Designing a nanobody against a TonB C-terminal domain-containing protein

Target, a TonB C-terminal domain-containing protein from Gammaproteobacteria: MAAPAPVQRQLLTSAKPKPAQVATAPQPGPVAQPPSADELLSGARRYAQLEARLDRQQRAYAKIPREKFITARTREYKYAAYMEAWRRKVEAVGKLNYPAEARNEGLSGSLLLTVRISPDGSLVDTTLRRSSGHPVLDRAAQDIVRWAAPYAPFPPDIRAEADMLVITRTWQFLDGRALAGE

Starting nanobody, numbered sequentially rather than by an antibody scheme: QVQLQESGGGTVQPGGSLKLSCSAAPERGLYLSLMGWFRQAPGQEREFVAGIWPGGSKTYYADSVKGRFTISRDNAMNAVYLQMNSVKAEDTAVYYCAARVYDDDGELDPNEYYWGQGTQVTVSS

Computed backbone of the complex, before any changes:
Amino acid sequence: MAAPAPVQRQLLTSAKPKPAQVATAPQPGPVAQPPSADELLSGARRYAQLEARLDRQQRAYAKIPREKFITARTREYKYAAYMEAWRRKVEAVGKLNYPAEARNEGLSGSLLLTVRISPDGSLVDTTLRRSSGHPVLDRAAQDIVRWAAPYAPFPPDIRAEADMLVITRTWQFLDGRALAGE
Amino acid sequence: QVQLQESGGGTVQPGGSLKLSCSAAPERGLYLSLMGWFRQAPGQEREFVAGIWPGGSKTYYADSVKGRFTISRDNAMNAVYLQMNSVKAEDTAVYYCAARVYDDDGELDPNEYYWGQGTQVTVSS
Repeated sequence: MAAPAPVQRQLLTSAKPKPAQVATAPQPGPVAQPPSADELLSGARRYAQLEARLDRQQRAYAKIPREKFITARTREYKYAAYMEAWRRKVEAVGKLNYPAEARNEGLSGSLLLTVRISPDGSLVDTTLRRSSGHPVLDRAAQDIVRWAAPYAPFPPDIRAEADMLVITRTWQFLDGRALAGE
Repeated sequence: QVQLQESGGGTVQPGGSLKLSCSAAPERGLYLSLMGWFRQAPGQEREFVAGIWPGGSKTYYADSVKGRFTISRDNAMNAVYLQMNSVKAEDTAVYYCAARVYDDDGELDPNEYYWGQGTQVTVSS
């Protein structure tokens, strides 16, 4: 919305490039002639004001966790290693706690689950993004993830960049085991 | 990429109550993460008020509203609500609905906010 986005130039609070410019100072007049010294100084003041405004917005948002979204396709080593350890723990707990109904009835299926993990390894929540079609499997996946918590605390290199890891993975139930998806 | 529409603003007496609503319409393939409310009084910077995650149980409140405001969320309706109780003159502001979104491909920055148009809340006797 226009009112909040006077800082559109930089709403970039992530590790990506420093927030840019933004949306928003009016352009100095058309480029029909070279800018005067006063116009150049006015531009510098506008940039300084923009940077100050961006910094104030970042401080105002400081209590809200920075999310780092990761999936099976994440290649950055520190996040991929964390996710692999997480996946292994969930699979191990799933093997020990495979739902009897699903085993006895030969149920299988695939579901998409998003989990949020805090820096101490605590599970914050789960969201079922796509059902397996079987409520017993959907519930089991969420229960297994909950029972496997807490997970490893964030290593320092992750903690420096993220206040919450958000992991989305496909889980497949096949004959007594749960697997991370592709 | 997501449209947010607030409602419920208006004038309320000090000590009174008001409920703000916001519905979100993300484009296909986008998913809502944090939803919440910010506010901006004249001459002041926009400030965070309350936020809530999709799983529903984790909420965040600015110290100035804690105990008086309650945020809640209805994921089936893609809606977020702010129940404002015991309102004070300092709660007068334009209230903006805000949402973070992400996609399956990870192309969006999940820490950037999308904003509604804002709804005015005025606390006056």

All structures and binding outcomes described here were predicted by computation, and none was measured.

Round 1. Binding-wise, the Arg100Val variant was predicted to be severely impaired. In the starting design, the first incumbent, Arg100 of CDR3 formed a salt bridge with target Glu67 and a hydrogen bond to the backbone of target Pro65. A short, nonpolar valine can do neither, which probably explains why the variant could not be placed reliably on the target. Arg100 stayed.

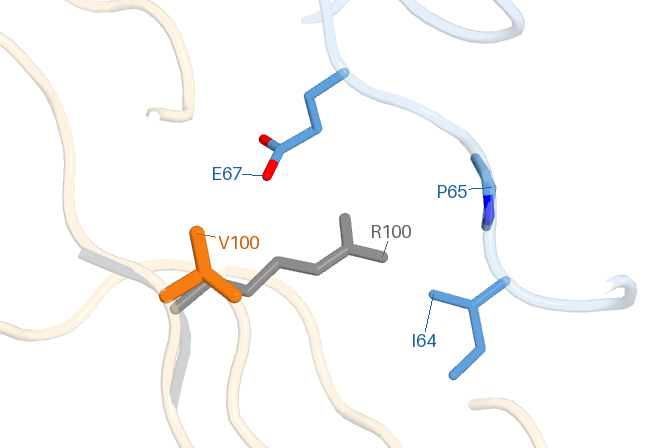
Arg100Val near target Ile64, Pro65 and Glu67, with the old side chain in gray, the new one in orange and target residues in blue. Throughout, dashed lines are the polar contacts of just the one model drawn; some don't hold up in repeat predictions, and the text doesn't count them.

Round 2. The Asn111Ile variant was expected to bind far less tightly than the incumbent. Asn111, also in CDR3, had rested against target Arg66 and hydrogen-bonded to the backbone of target Glu67. Isoleucine is similar in size but has no polar group to offer the edge of a strand. No dependable complex emerged, and the swap was dropped.

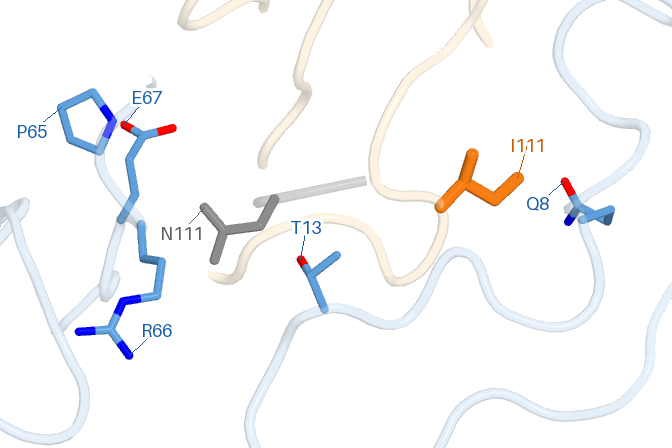
Asn111Ile beside target Pro65, Arg66 and Glu67.

Round 3. With Trp53Ala/Pro54Ile, the binder's predicted hold on the target loosened greatly. In CDR2, Trp53 had covered target Pro65, Glu67, Arg116 and Met164, while Pro54 leaned on Arg116. Alanine removes a broad ring, and isoleucine gives up proline's restraint on the loop. Either could have left the binding mode as uncertain as it became, and neither was kept.

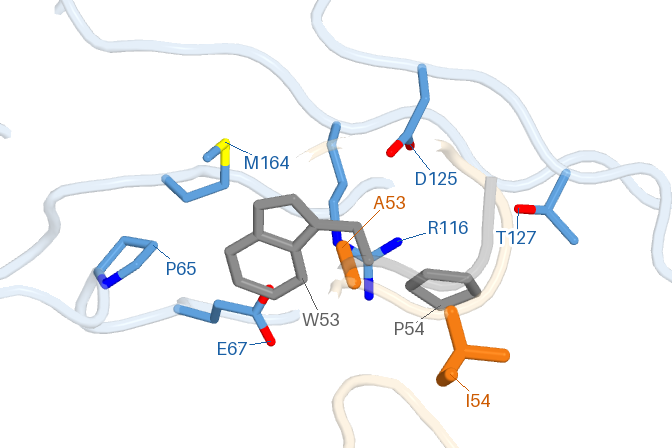
Trp53Ala/Pro54Ile with target Pro65, Glu67, Arg116 and Met164.

Round 4. For Tyr31Val/Leu34Phe, predicted binding improved. Within CDR1, Val31 kept the contact that tyrosine had made with target Arg129, and Phe34 settled against target Ile64, which leucine had only grazed. The binder's Trp53 also reached Ile64, and the backbone of its Tyr61 gained a hydrogen bond to target Lys63, though Ser33 lost one to target Arg116. Better burial of Ile64 is a plausible reason, but the swaps were not tested apart. This variant became the incumbent.

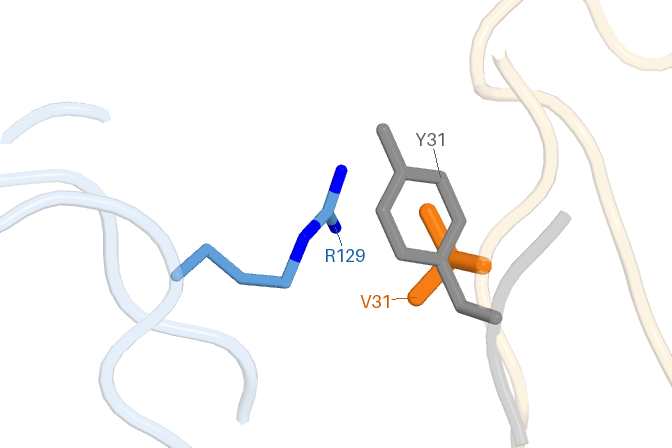
Tyr31Val next to target Arg129.

Round 5. The Gly55Tyr/Tyr60Arg variant was expected to bind much more weakly than the incumbent, and its position on the target was unresolved. The backbone of CDR2's Gly55 had hydrogen-bonded to target Asp125, and Tyr60 had lain against target Pro65. A bulky ring at 55 may have crowded that close approach, while arginine at 60 replaced an aromatic surface with a flexible, charged chain. Both swaps were discarded.

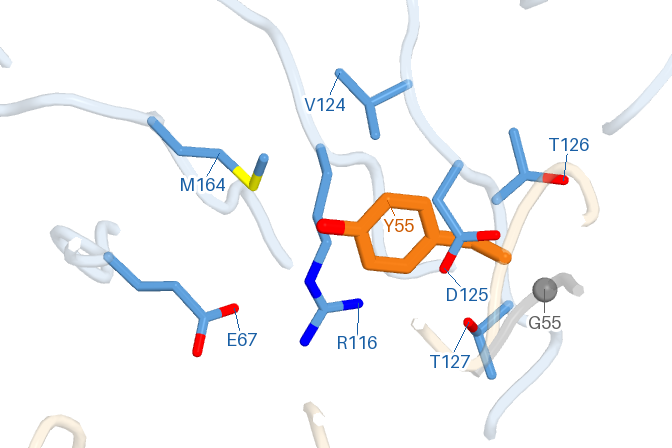
Gly55Tyr among target Arg116, Val124, Asp125 and Thr127.

Round 6. With Tyr102Phe/Asp104Glu, the modelled hold on the target was essentially unchanged. In CDR3, Phe102 still met target Phe69 but lacked tyrosine's hydrogen bond to target Arg129, and Glu104 preserved the salt bridge to Arg129. Elsewhere, the binder's Phe48, Tyr61 and Asp63 lost contact with target Lys63. Keeping the ring and the negative charge apparently sufficed, but with nothing gained, the incumbent remained.

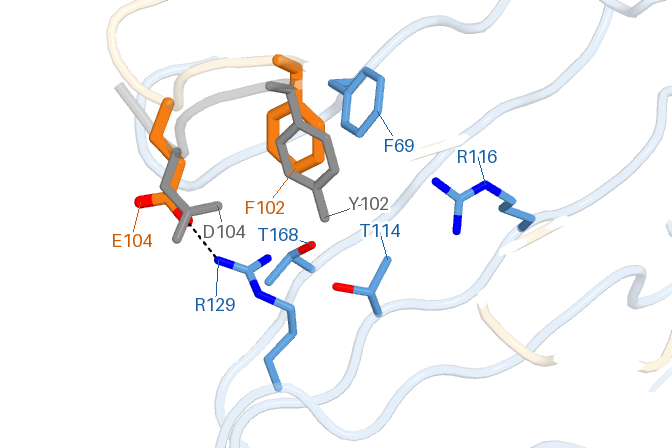
Tyr102Phe/Asp104Glu with target Phe69, Thr114 and Arg129.

Round 7. In binding terms, Pro54Val/Asp104Asn was predicted to be heavily impaired. The binder's Pro54 had touched target Arg116 and Thr127, and Asp104 had paired with target Arg129. Asparagine keeps aspartate's shape but not its charge, so the lost salt bridge is one suspect and a more flexible CDR2 is another. The variant had no trustworthy placement and was set aside.

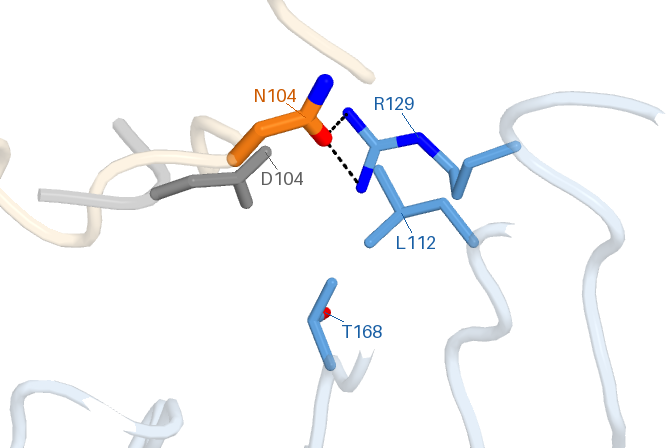
Asp104Asn near target Leu112, Arg129 and Thr168.

Round 8. The Trp53Phe variant was expected to bind more tightly than the incumbent. The smaller CDR2 ring retained target Pro65, Glu67, Arg116 and Met164 while releasing Ile64 and Asp125. The binder's Ser33 recovered its hydrogen bond to target Arg116, although Phe48 parted from target Lys63 and Trp115 from target Tyr61. Phenylalanine may have supplied the needed aromatic surface while letting its neighbors sit better. It was carried into the new incumbent.

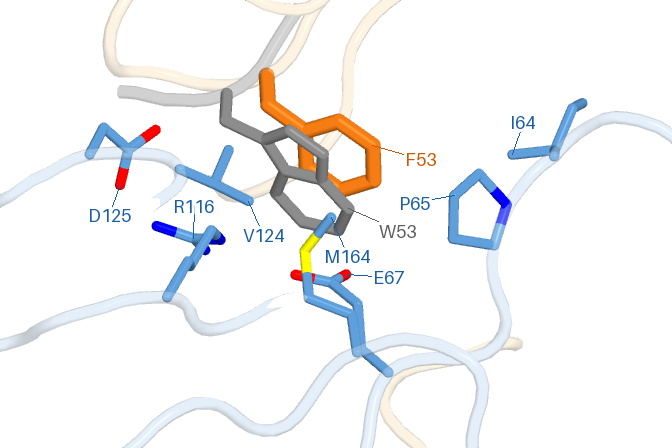
Trp53Phe amid target Pro65, Glu67, Arg116 and Met164.

Round 9. With Asn111Ser/Glu112Arg, the computed hold on the target slackened drastically, and no clear binding mode remained. Serine is polar but may be too short to reproduce Asn111's hydrogen bond to the target's Glu67 backbone. Its CDR3 neighbor Glu112 had only brushed target Leu11, yet reversing its charge near target Arg66 could also have hurt. Neither swap went forward.

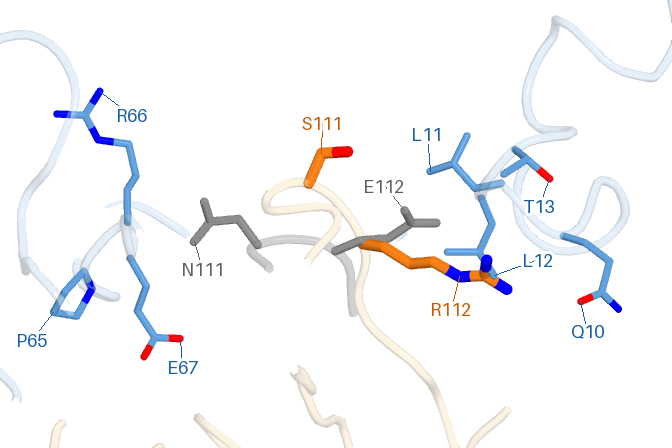
Asn111Ser/Glu112Arg with target Leu11, Arg66 and Glu67.

Round 10. As for Asp104Ser/Tyr113Ser, predicted binding was much poorer. In CDR3, Asp104 had made a salt bridge with target Arg129 and a backbone hydrogen bond with target Arg73, while Tyr113 sat against Tyr61 on a target helix. The serines removed a charge and a ring from separate parts of the interface, so their effects could not be untangled. The complex was poorly defined, and the incumbent stood.

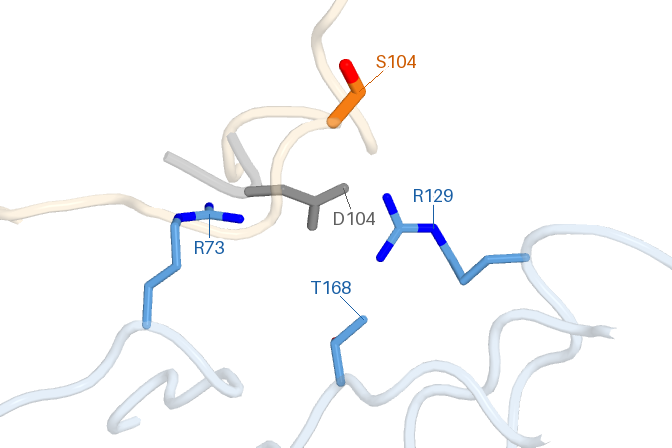
Asp104Ser near target Arg73, Arg129 and Thr168.

Round 11. The Phe34His/Asn111Phe variant was expected to bind far more weakly than the incumbent. Histidine put a polar ring where the binder's Phe34 had covered the nonpolar target Ile64. Phenylalanine at 111, like isoleucine earlier, had no side-chain group able to bond to the target's Glu67 backbone. Either mismatch might account for the lack of a credible complex, and the pair was rejected.

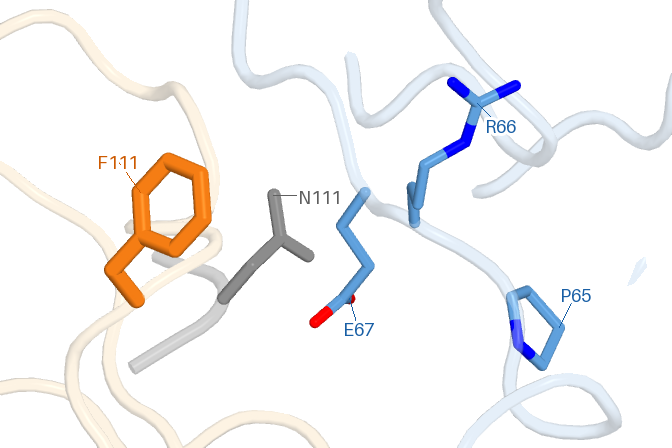
Asn111Phe beside target Pro65, Arg66 and Glu67.

Round 12. With Ser33Asp/Gly55Ser, the binder's predicted grip weakened sharply, leaving its orientation in doubt. Ser33 of CDR1 had hydrogen-bonded to both Glu67 and Arg116 of the target. A hydroxyl can serve an acid and a base at once, whereas aspartate would probably repel Glu67. Serine at 55 may also have disturbed the backbone bond to target Asp125. The incumbent was retained.

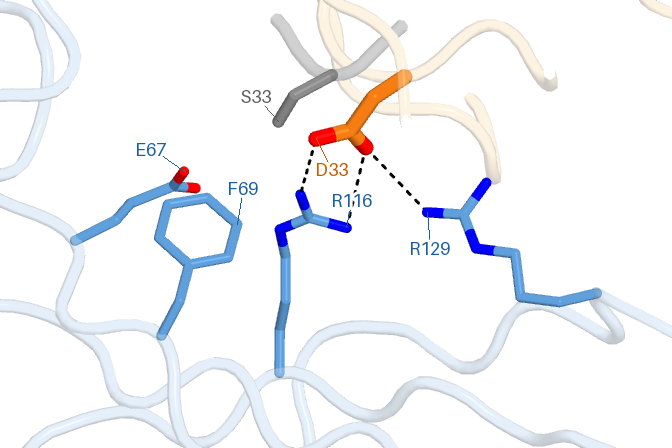
Ser33Asp with target Glu67, Phe69, Arg116 and Arg129.

Round 13. Binding-wise, Glu112Val was predicted to make little difference. The binder's glutamate had only skimmed target Leu11, and valine found no consistent partner. This CDR3 position therefore seemed peripheral, and its negative charge dispensable. That made Asn111Ser the likelier culprit in round 9, without proving that arginine at 112 was harmless. The swap was not adopted.

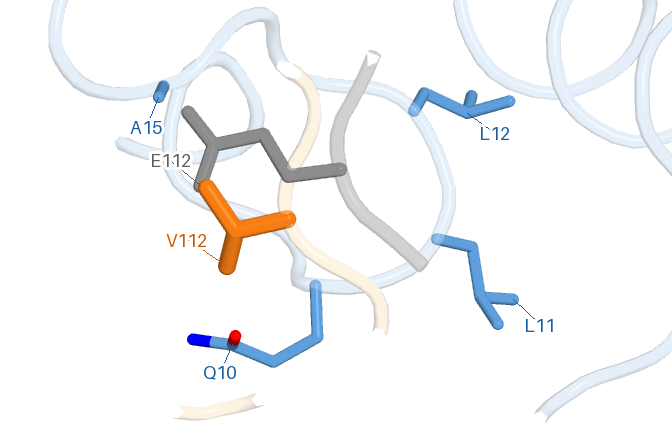
Glu112Val near target Gln10, Leu11 and Leu12.

Round 14. The Pro110Leu variant was expected to bind much less tightly than the incumbent. Pro110 of CDR3 had nestled against target Phe69, whereas leucine made no lasting contact and the binder shifted on the target. Framework Phe38 picked up target Ile64, evidently without compensating. The longer side chain may have fitted poorly at this point in the loop, and Pro110 stayed.

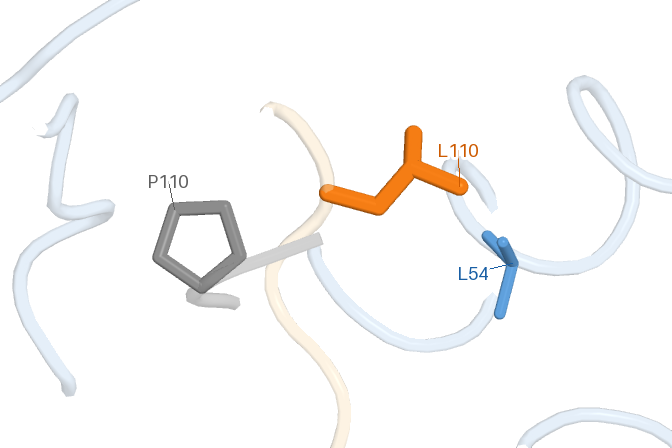
Pro110Leu shown with target Leu54.

Round 15. With Phe53Gly/Tyr60Ser, the modelled hold on the target loosened severely. Both CDR2 rings had contacted target Pro65, with Phe53 also spanning Glu67, Arg116 and Met164. Removing them together probably stripped away too much of the fitted surface, and the binder could no longer be positioned with any assurance. Both aromatic residues were kept.

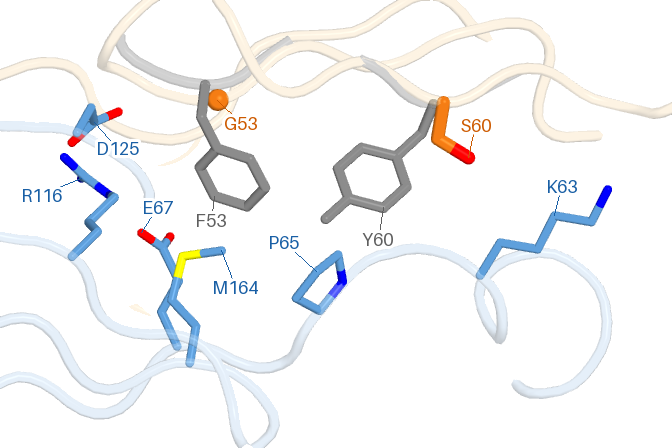
Phe53Gly/Tyr60Ser with target Pro65, Glu67, Arg116 and Met164.

Round 16. For Pro110Thr/Tyr113Phe, predicted binding improved greatly. In CDR3, Thr110 made only slight contact with target Phe69, and the ring at 113 moved from target Tyr61 to Ile64. The binder's Ser33 now reached target Phe69, Phe34 reached Pro65, and Phe38 reached Ile64. Losing the hydroxyl may have let Phe113 join a nonpolar cluster around Ile64, while compact threonine may have fitted where leucine had not. Neither swap could be credited alone, and together they made the new incumbent.

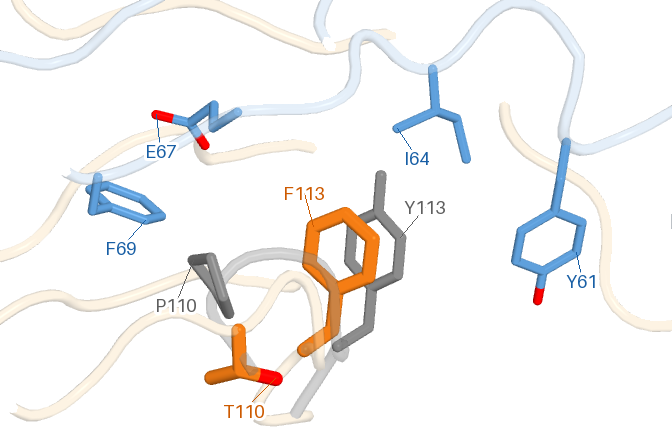
Pro110Thr/Tyr113Phe with target Tyr61, Ile64, Glu67 and Phe69.

That design was the best overall. It carried Tyr31Val/Leu34Phe/Trp53Phe/Pro110Thr/Tyr113Phe, had a confidently modelled interface, and was predicted to bind far better than the starting nanobody.

Final sequence: QVQLQESGGGTVQPGGSLKLSCSAAPERGLVLSFMGWFRQAPGQEREFVAGIFPGGSKTYYADSVKGRFTISRDNAMNAVYLQMNSVKAEDTAVYYCAARVYDDDGELDTNEFYWGQGTQVTVSS

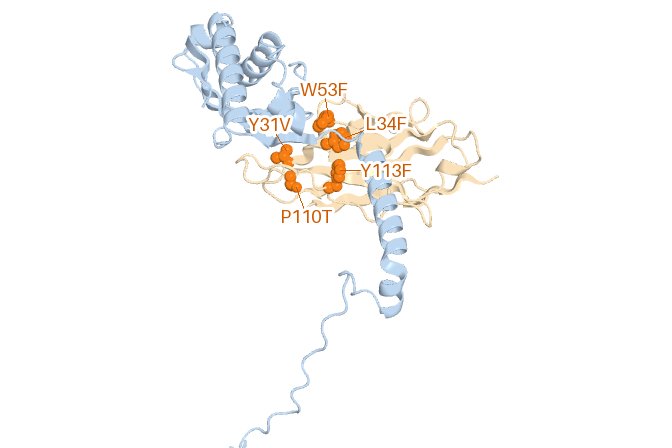
The whole final complex, with the target in pale blue, the binder in pale orange and side chains that differ from the start as orange spheres.

Against this target, the predictions favored aromatic cover for the Ile64–Pro65 loop. The binder's Phe34, Phe38, Phe48 and Phe113 gathered around Ile64, while Phe34, Phe53 and Tyr60 met Pro65. At position 53, phenylalanine outperformed the larger tryptophan.

They also favored precise polar partners along the adjoining strand. Target Glu67 took a salt bridge from Arg100, a hydrogen bond from Ser33 and, through its backbone, another from Asn111. Target Arg129 was best matched by an acid at 104, while a ring at 102 lay against target Phe69. Every variant that replaced Pro54 or Gly55, beside target Arg116 and Asp125, fared badly, though each carried a second swap.

The clearest things to avoid were valine at 100, isoleucine at 111 and leucine at 110, each predicted to be very damaging alone. Paired swaps also cautioned against an acid at 33, a neutral residue at 104, histidine at 34, and removing the rings at 53, 60 or 113. The predictions rewarded modest adjustments to nonpolar fit that left the polar anchors in place.